# Designing a Minibinder Against an Unannotated Actinomycetes Protein

The target is an unannotated protein from an Actinomycetes bacterium, and the sequence shown may be only one of its domains.

Target: MEACGLINNSDARVLKEAWVLSSSIRSNAMLYLNKRTDVLPLDRQQLEGIARLSGYPRGGASSLEQDYLAATRRGRAVFEKLFFD

Starting design, a 70-residue minibinder: MSKEKLKRILVKAKGMTEEEAEEYLKKIRKDFDDETLLEIFLAIFGAVDANGNPYDKERYELAKELKEEQ

Co-folded model of the target and the binder:
């Protein structure tokens, strides 16, 4: 039986985590670059700057990238279920 | 605005009528408002991998189109 249109707690948590991380990156990109960005920068210096503003330690660009890609991958799976399945 | 864009996604992807899409969104909206849900969609499907390639080209183009309307 359908869940009356509610997404389950796990799916909601996945979407919220993706939203929080993407919003944080966008805000910190505005602070670091004085530009609005829609995608994670491929430039390493830009990514490192955003990572430092986001609370990652020095050299944290790779960790930020991994966290972002993992969160969006999980979020894509939820959206597949909600919008495209 | 945001509701209209979300409805367009549902109509296009699931083949719903606009009325069905609106009812479907009411169920989802209990957990997220329309603006937040659209923002998440744009962030997820507007993303590219380490090589700069979108994960789903059709959905990436839809996200770009919707974003340019803002």
């Amino acid at each position: 039986m359908e869940a009356c249109g509610l997404i389950n707690n796990s799916d909601a948590r996945v979407l919220k985590e993706a939203w929080v991380l993407s919003s944080s990156i966008r805000s910190n990109a505005m602070l670091y670059l004085n530009k609005r960005t829609d995608v994670l920068p491929l430039d390493r210096q830009q990514l490192e700057g955003i990572a430092r503003l986001s609370g990652y330690p020095r050299g944290g660009a790779s960790s930020l990238e991994q966290d972002y890609l993992a969160a969006t991958r999980r979020g894509r799976a939820v959206f597949e279920k909600l919008f495209f399945d | 605005m945001s509701k209209e864009k979300l409805k367009r996604i549902l109509v296009k992807a699931k083949g719903m009528t606009e009325e069905e899409a609106e009812e479907y969104l009411k169920k989802i909206r209990k957990d997220f408002d329309d603006e937040t849900l659209l923002e998440i969609f744009l962030a997820i499907f507007g993303a590219v991998d380490a090589n700069g390639n979108p994960y789903d080209k059709e959905r990436y183009e839809l996200a770009k189109e919707l974003k340019e309307e803002q």

Every structure and every verdict on binding here is computed; no measured affinity supports any of them.

## D31Y

Problem: The first template is the starting design. The candidate replaces Asp31, in the binder's helix 2, with tyrosine. Does the substitution help?

Solution: D31Y is predicted to be beneficial, and it becomes the template. Asp31 touches only the target's Ile7. Tyr31 keeps that contact, adds Asn9 and Ala12, and forms a hydrogen bond with Asn9. The likely reason is that a large aromatic ring with a polar hydroxyl suits this mixed patch better than a small, charged side chain. The gain outweighs some losses nearby, including a hydrogen bond between the binder's Glu39 and the target's Trp19.

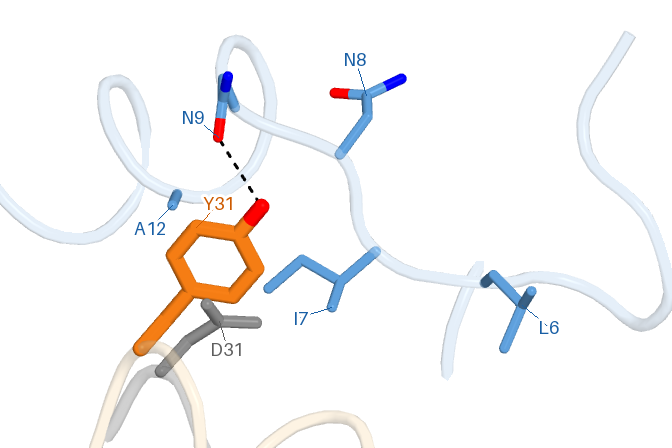
Close-up of D31Y, with the old side chain in gray, the new one in orange and target residues, including Ile7, Asn9 and Ala12, in blue. The close-ups each come from a single predicted structure, whose polar contacts are dashed; the text goes by what most predictions agree on, which may be fewer bonds.

## F32W

Problem: Phe32 sits in the loop after helix 2, beside the new Tyr31. The candidate enlarges it to tryptophan. Is a bigger aromatic ring better here?

Solution: The calculation strongly disfavors F32W, so the template stays. Both side chains meet the target's Ala12, Leu15 and Lys16, so the contacts at position 32 don't explain the drop. The damage shows next door, where Tyr31 loses its hydrogen bond to Asn9 and its contact with Ala12. Tryptophan's extra bulk may be what disturbs the neighborhood.

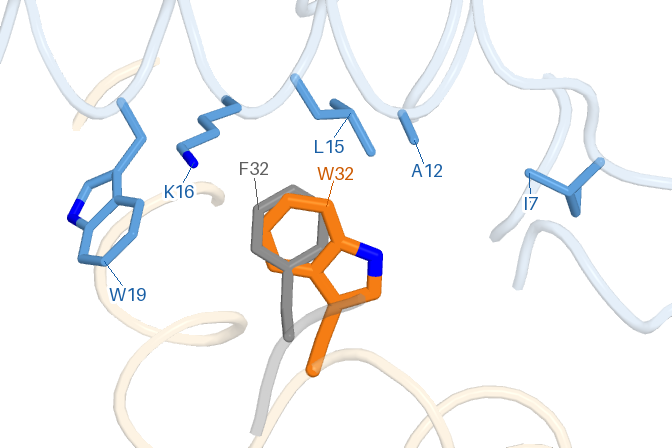
Close-up of F32W, with the target's Ala12, Leu15 and Lys16 among the residues drawn.

## T36I + A47D + P54E

Problem: Three substitutions arrive together: T36I in helix 3, and A47D and P54E in loops. What is their joint effect?

Solution: This candidate is less likely to bind, by the model, and is set aside. Ile36 keeps Thr36's contact with the target's Trp19, while Asp47 gains a hydrogen bond to Tyr68. Position 54 has no steady target contact before or after. Elsewhere, Tyr31 loses its hydrogen bond to Asn9 and Glu39 its salt bridge with the target's Arg26. The blame can't be divided among the three.

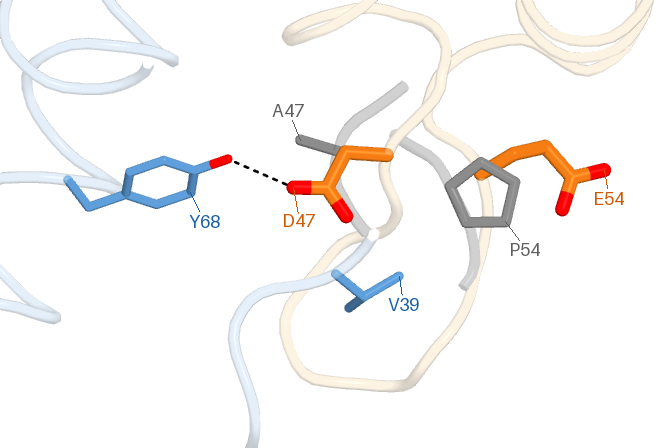
Close-up of A47D and P54E, with the target's Val39 and Tyr68.

## I28M + A47E + Y55W

Problem: The next candidate combines I28M in helix 2 with A47E and Y55W in loops. Does it move the prediction?

Solution: The trio is predicted to be neutral, and the template is kept. Met28 retains the contacts with the target's Ile7 and Phe83 and adds Leu82. Glu47 gains a hydrogen bond to Tyr68, and Trp55 touches Leu69 and Arg76 just as Tyr55 does. Against this, Glu39 loses its salt bridge with Arg26. Each replacement broadly resembles a workable side chain in size or polarity, which may be why little changes overall.

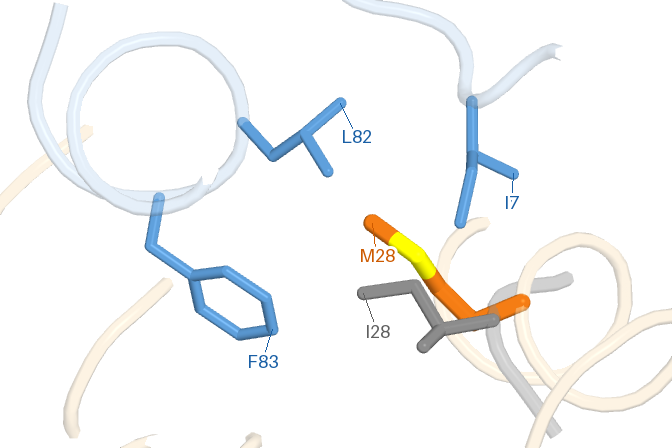
Close-up of I28M, with the target's Ile7, Leu82 and Phe83.

## K14A + I28L + F32I

Problem: K14A shortens a helix 1 side chain, I28L reshapes one in helix 2, and F32I removes the ring from the loop. Can the interface absorb all three?

Solution: No: the set is predicted to be strongly deleterious, and the template stands. Ala14 touches the target's Phe84 instead of Phe83, and Leu28 keeps Ile28's contacts. Ile32 retains only Lys16, losing Ala12 and Leu15, as would be expected if a smaller, non-aromatic side chain covers less surface. Even so, the trial doesn't isolate which substitution matters most.

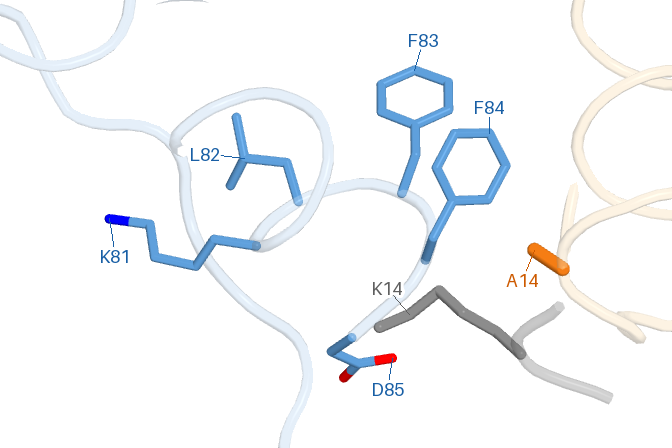
Close-up of K14A, with target residues including Phe83, Phe84 and Asp85.

## F32H

Problem: Histidine is also a ring, but smaller and more polar than phenylalanine. Can it take over at position 32?

Solution: F32H is much less likely to bind, by the model, and isn't carried forward. His32 keeps Leu15 and Lys16 and forms a side-chain hydrogen bond to the backbone of the target's Ala12, yet this doesn't rescue it. A plausible reading is that the site prefers a greasy ring to a polar one. Tyr31 also loses its hydrogen bond to Asn9.

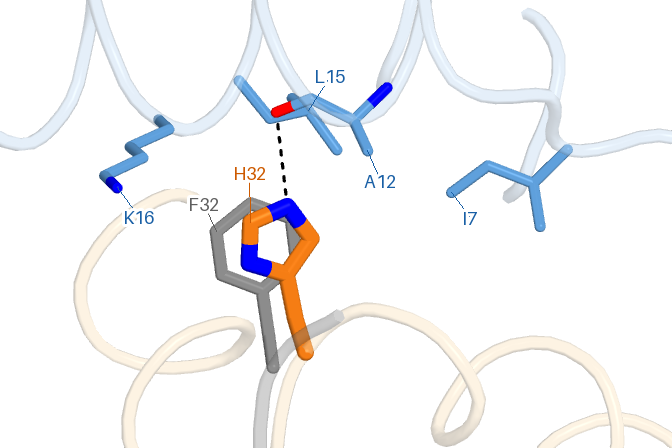
Close-up of F32H, with the target's Ile7, Ala12, Leu15 and Lys16.

## K67Y

Problem: Lys67 lies in helix 4, near the binder's end. The candidate exchanges its positive charge for an aromatic ring. Is that a good trade?

Solution: K67Y is predicted to be deleterious, so the template is unchanged. Lys67 forms a salt bridge with the target's Asp38. Tyr67 touches Asp38 and Val39 but can't replace the charge pairing, which probably accounts for part of the loss.

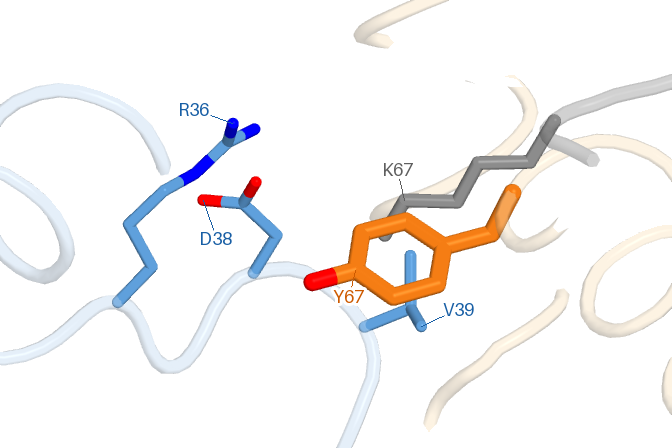
Close-up of K67Y, with the target's Arg36, Asp38 and Val39.

## A13V + Y24L + A47L

Problem: This candidate makes three positions greasier: A13V in helix 1, Y24L in helix 2 and A47L in a loop. Does added hydrophobicity pay?

Solution: The calculation finds little difference, and the template is retained. Val13 keeps Ala13's contact with the target's Phe84. Leu24 gives up Tyr24's side-chain hydrogen bonds to the backbones of Gly5 and Leu82, while Leu47 gains Tyr68, Leu69 and Thr72. Polar losses and hydrophobic gains may offset each other, though the trial can't prove it.

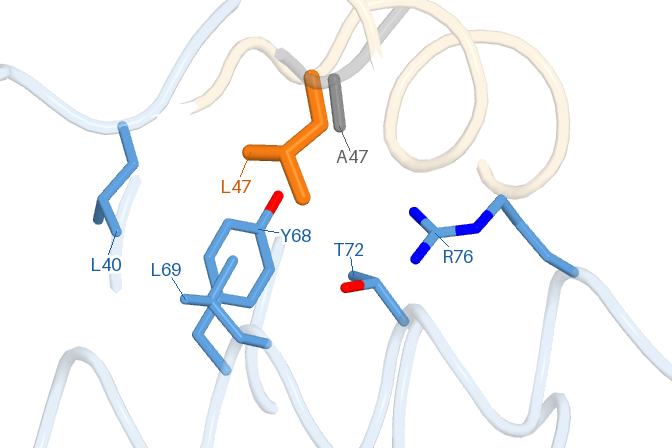
Close-up of A47L, with target residues including Tyr68, Leu69 and Thr72.

## K27Q + F41L + A47D

Problem: K27Q removes a charge in helix 2, F41L trades a ring for a smaller side chain in helix 3, and A47D puts an acid in the loop. What does the combination do?

Solution: The calculation favors this candidate, and all three substitutions join D31Y in the template. Gln27 makes only slight contact with the target's Leu6 and Ile7. Leu41 keeps Phe79 but gives up Phe84. Asp47 gains both contact and a hydrogen bond with Tyr68, a sensible match for a polar side chain. Elsewhere, the binder's Leu25 reaches Phe83, and Ile44 gains Thr72 and a backbone hydrogen bond to Arg76. The credit belongs to the group.

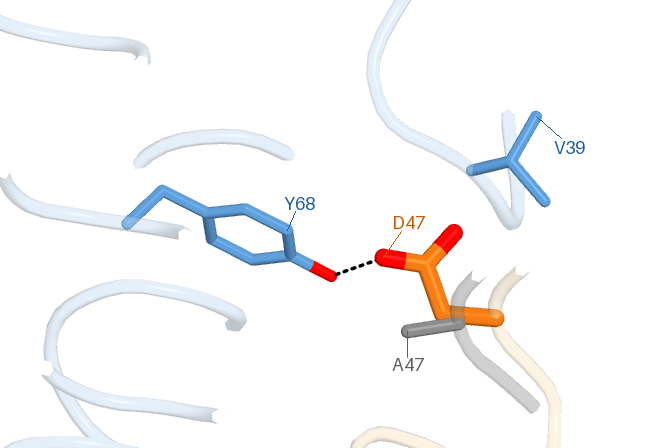
Close-up of A47D, with the target's Val39 and Tyr68.

## L41F + F45Y + N51Q

Problem: L41F restores the earlier ring in helix 3, F45Y adds a hydroxyl in the same helix, and N51Q lengthens a loop side chain. Is the new template improved?

Solution: The candidate is predicted to be deleterious and is dropped. Phe41 regains the target's Phe84, but Tyr45 loses Glu80, and position 51 has no steady contact either way. Leu25 loses Phe83 and Ile44 loses Thr72. More contact at position 41 evidently isn't enough to lift the group.

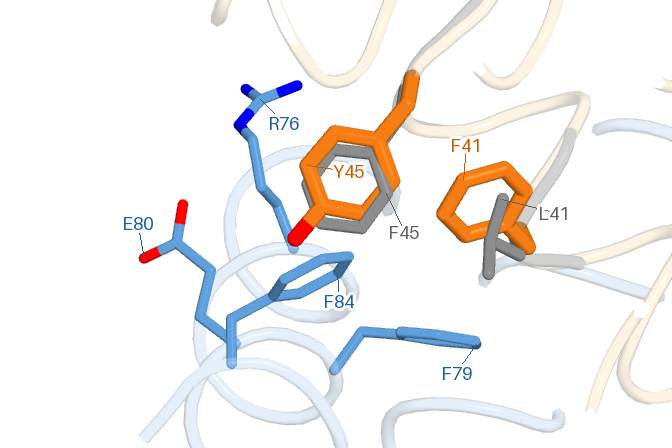
Close-up of F45Y and L41F, with the target's Arg76, Phe79, Glu80 and Phe84.

## P54E

Problem: Pro54 sits in a loop, away from the target. Does replacing it with glutamate, now on its own, matter?

Solution: P54E is predicted to be strongly deleterious, and the template holds. Neither side chain has a steady target contact, so nothing at the site explains the size of the drop. Farther off, Ile44 loses Thr72 and Phe79, while Lys14 gains Leu82 and Phe84.

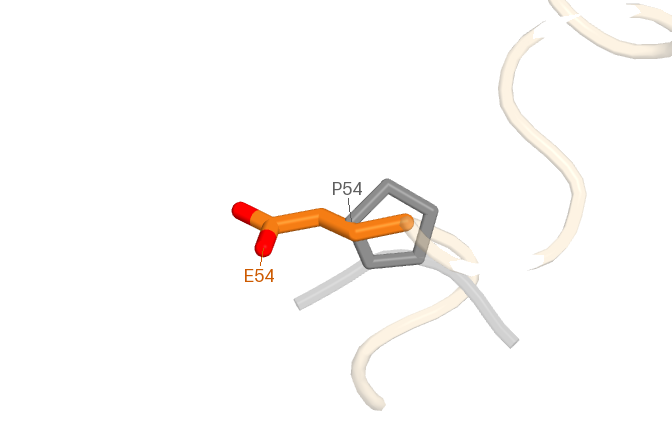
Close-up of P54E, where no target residue is near enough to be drawn.

## F32I

Problem: Isoleucine at position 32 is now tried alone. Can a greasy side chain without a ring do the job?

Solution: F32I is less likely to bind, by the model, and is not adopted. Ile32 keeps the target's Leu15 and Lys16 but loses Ala12, consistent with its smaller size. Tyr31 loses its side-chain hydrogen bond to Asn9, and Ile44 its backbone one to Arg76.

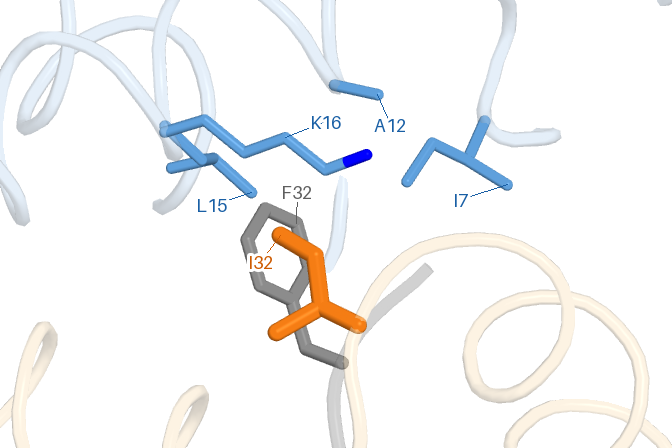
Close-up of F32I, with the target's Ile7, Ala12, Leu15 and Lys16.

## T36I + L41F + P54E

Problem: T36I and L41F both alter helix 3, and P54E alters the loop. How does the combination fare?

Solution: The calculation strongly disfavors it, leaving the template in place. Ile36 still meets Trp19, and Phe41 adds Phe84 to Phe79. Tyr31 loses contact with Asn9, and Tyr24 its hydrogen bond to Gly5's backbone. Since P54E alone fares similarly badly, it may account for much of the result, but the other two aren't cleared.

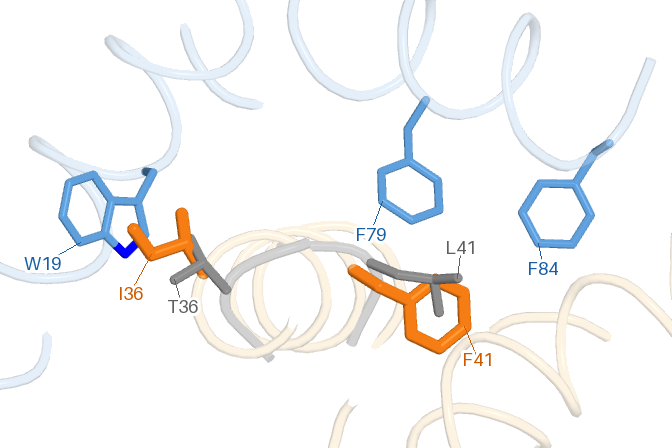
Close-up of L41F and T36I, with the target's Trp19, Phe79 and Phe84.

## D49I

Problem: Asp49 is a loop residue with no steady target contact. Does a hydrophobic side chain there create useful new contact?

Solution: D49I creates contact but is predicted to be strongly deleterious, so Asp49 stays. Ile49 reaches the target's Leu40. Meanwhile, Leu37 loses Phe79 and Phe83, and Ile44 loses Thr72. The new greasy contact apparently doesn't repay those losses.

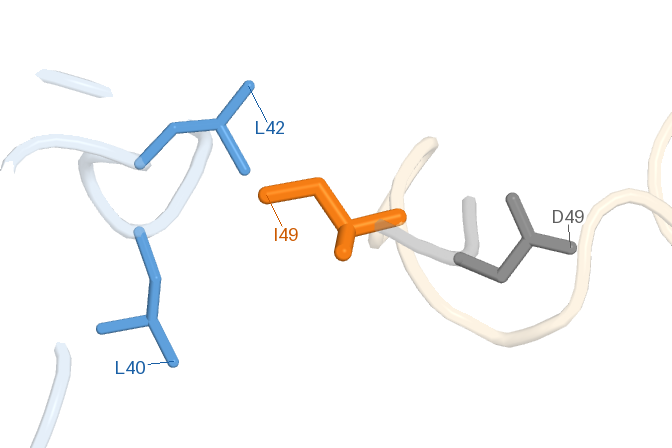
Close-up of D49I, with the target's Leu40 and Leu42.

## T36I + L41F + D49I

Problem: Here D49I returns with T36I and L41F in helix 3. Do the partners change the picture?

Solution: The trio is much less likely to bind, by the model, and the template survives. Ile49 touches Leu40 and Tyr68, Phe41 regains Phe84, and the binder's Asp56 forms a salt bridge with Arg76. Yet Ile44 loses Thr72, Phe79 and its backbone hydrogen bond to Arg76. D49I alone is also strongly disfavored, so it is a likely contributor.

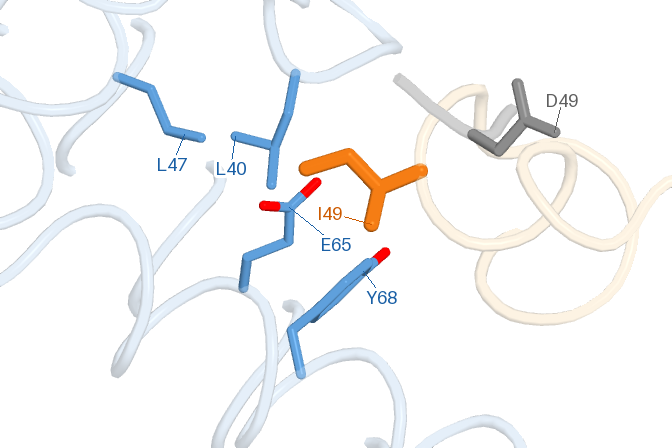
Close-up of D49I with the old binder laid onto the new pose, and the target's Leu40, Leu47, Glu65 and Tyr68.

## Y31Q

Problem: Tyr31 entered with the first substitution. Can glutamine, polar but without a ring, replace it?

Solution: Y31Q is predicted to be deleterious, and Tyr31 remains. Gln31 touches Gly5 and Ile7 and makes side-chain hydrogen bonds to the backbones of Leu6 and Ile7. It loses Asn9 and Ala12, however, which suggests that the aromatic surface counts for more than extra polar bonding.

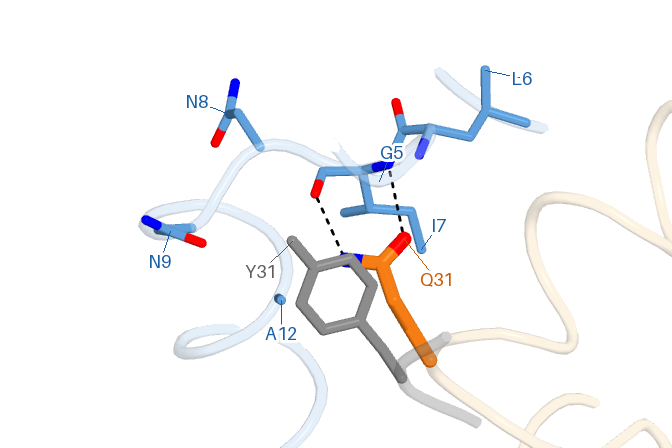
Close-up of Y31Q, with target residues including Leu6, Ile7, Asn9 and Ala12.

## K14Q + F32K + K67S

Problem: K14Q and K67S each remove a positive charge, from helices 1 and 4, while F32K puts one in the loop. Does the interface survive?

Solution: The calculation strongly disfavors this candidate, and the template is kept. The model settles on no reliable bound arrangement, so there are no new contacts to read. At stake in the template are Lys14's contact with Phe83 and side-chain hydrogen bond to Asp85's backbone, Phe32's hydrophobic contacts, and Lys67's salt bridge with Asp38. Which loss dominates is unresolved.

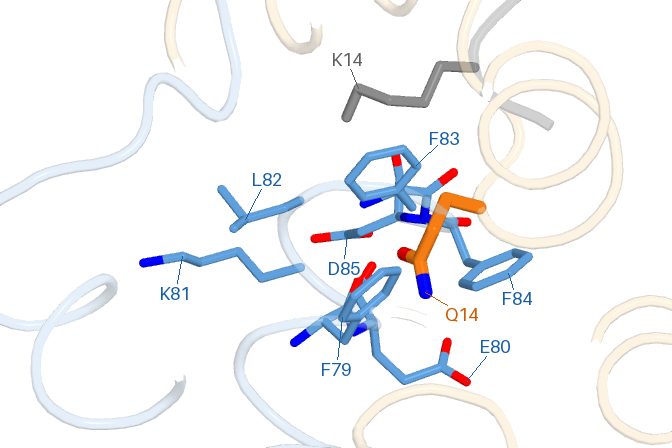
Close-up of K14Q, laid onto the earlier design's pose, with target residues including Phe83 and Asp85.

## K14A

Problem: Lys14 is now cut back to alanine alone. How much does one helix 1 side chain matter?

Solution: A great deal: K14A is predicted to be strongly deleterious, and Lys14 stays. Again the candidate's binding position is too uncertain to interpret. Alanine is too short and nonpolar to replace lysine's contact with Phe83 and its hydrogen bond to Asp85's backbone, a probable reason for the fall.

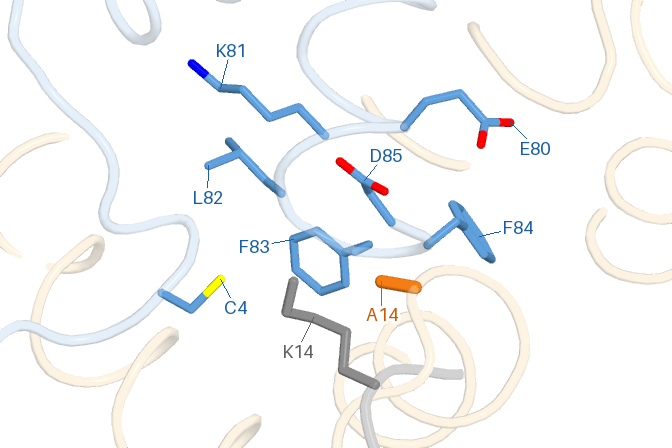
Close-up of K14A, laid onto the earlier design's pose, with target residues including Phe83 and Asp85.

## F32Q + I44Q + L62F

Problem: F32Q and I44Q put polar side chains in the loop and helix 3, while L62F enlarges a helix 4 residue. Is the set tolerated?

Solution: It is not; the set is much less likely to bind, by the model, and the template is unchanged. With no dependable bound pose, only the old contacts can be discussed. Phe32 meets Ala12, Leu15 and Lys16; Ile44 meets Thr72, Gly75, Arg76 and Phe79; Leu62 meets Phe84. Placing polar groups at two hydrophobic contacts is a reasonable suspect, but the trial doesn't separate the three.

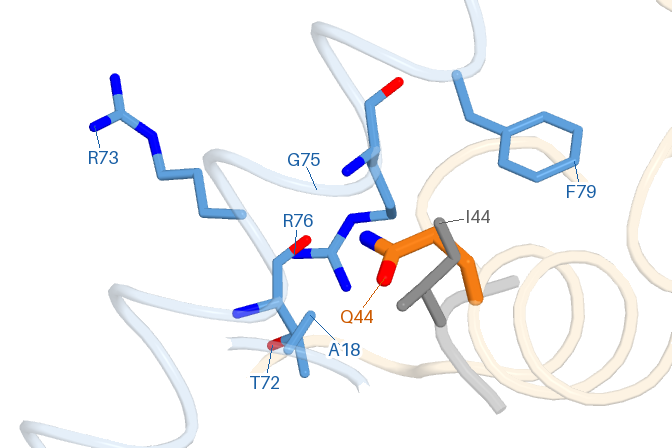
Close-up of I44Q, laid onto the earlier design's pose, with target residues including Thr72, Arg76 and Phe79.

## The Final Design

The best design carries D31Y, K27Q, F41L and A47D, and is predicted to be far more likely to bind than the start.

Final design: MSKEKLKRILVKAKGMTEEEAEEYLKQIRKYFDDETLLEILLAIFGDVDANGNPYDKERYELAKELKEEQ

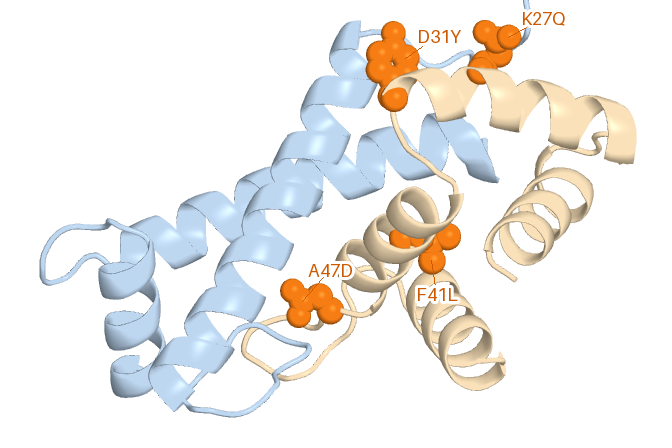
The whole final complex, with the target in pale blue, the binder in pale orange and the side chains that differ from the start as orange spheres.

## What This Target Wants from a Binder

The predictions favor a greasy core against the target's Phe79, Phe83 and Phe84. Binder residues Leu6, Ile9, Leu10, Leu37, Ile40, Leu41, Ile44 and Phe45 supply it, though most were never tested alone. Leucine at 41 appears in the favored group, and phenylalanine there returns only in disfavored ones, always with company.

Beside this core, position 31 wants tyrosine, which outdoes both aspartate and glutamine. Position 32 wants phenylalanine: tryptophan, histidine and isoleucine each fare worse alone, and lysine and glutamine appear only in failing groups.

Charged and polar side chains matter at the edges. Lys14 should stay, since alanine alone is strongly disfavored. Lys67 suits the target's Asp38 better than tyrosine does. Asp47 can bond with Tyr68, but its own contribution is unproven. Arg59 pairs with Glu80, which argues against adding negative charge nearby, though no trial tests this.

Finally, the predictions favor leaving Pro54 and Asp49 alone. Neither has a steady target contact, yet P54E and D49I are each strongly disfavored. A residue away from the interface is not automatically free to change, and a new contact is not automatically a gain.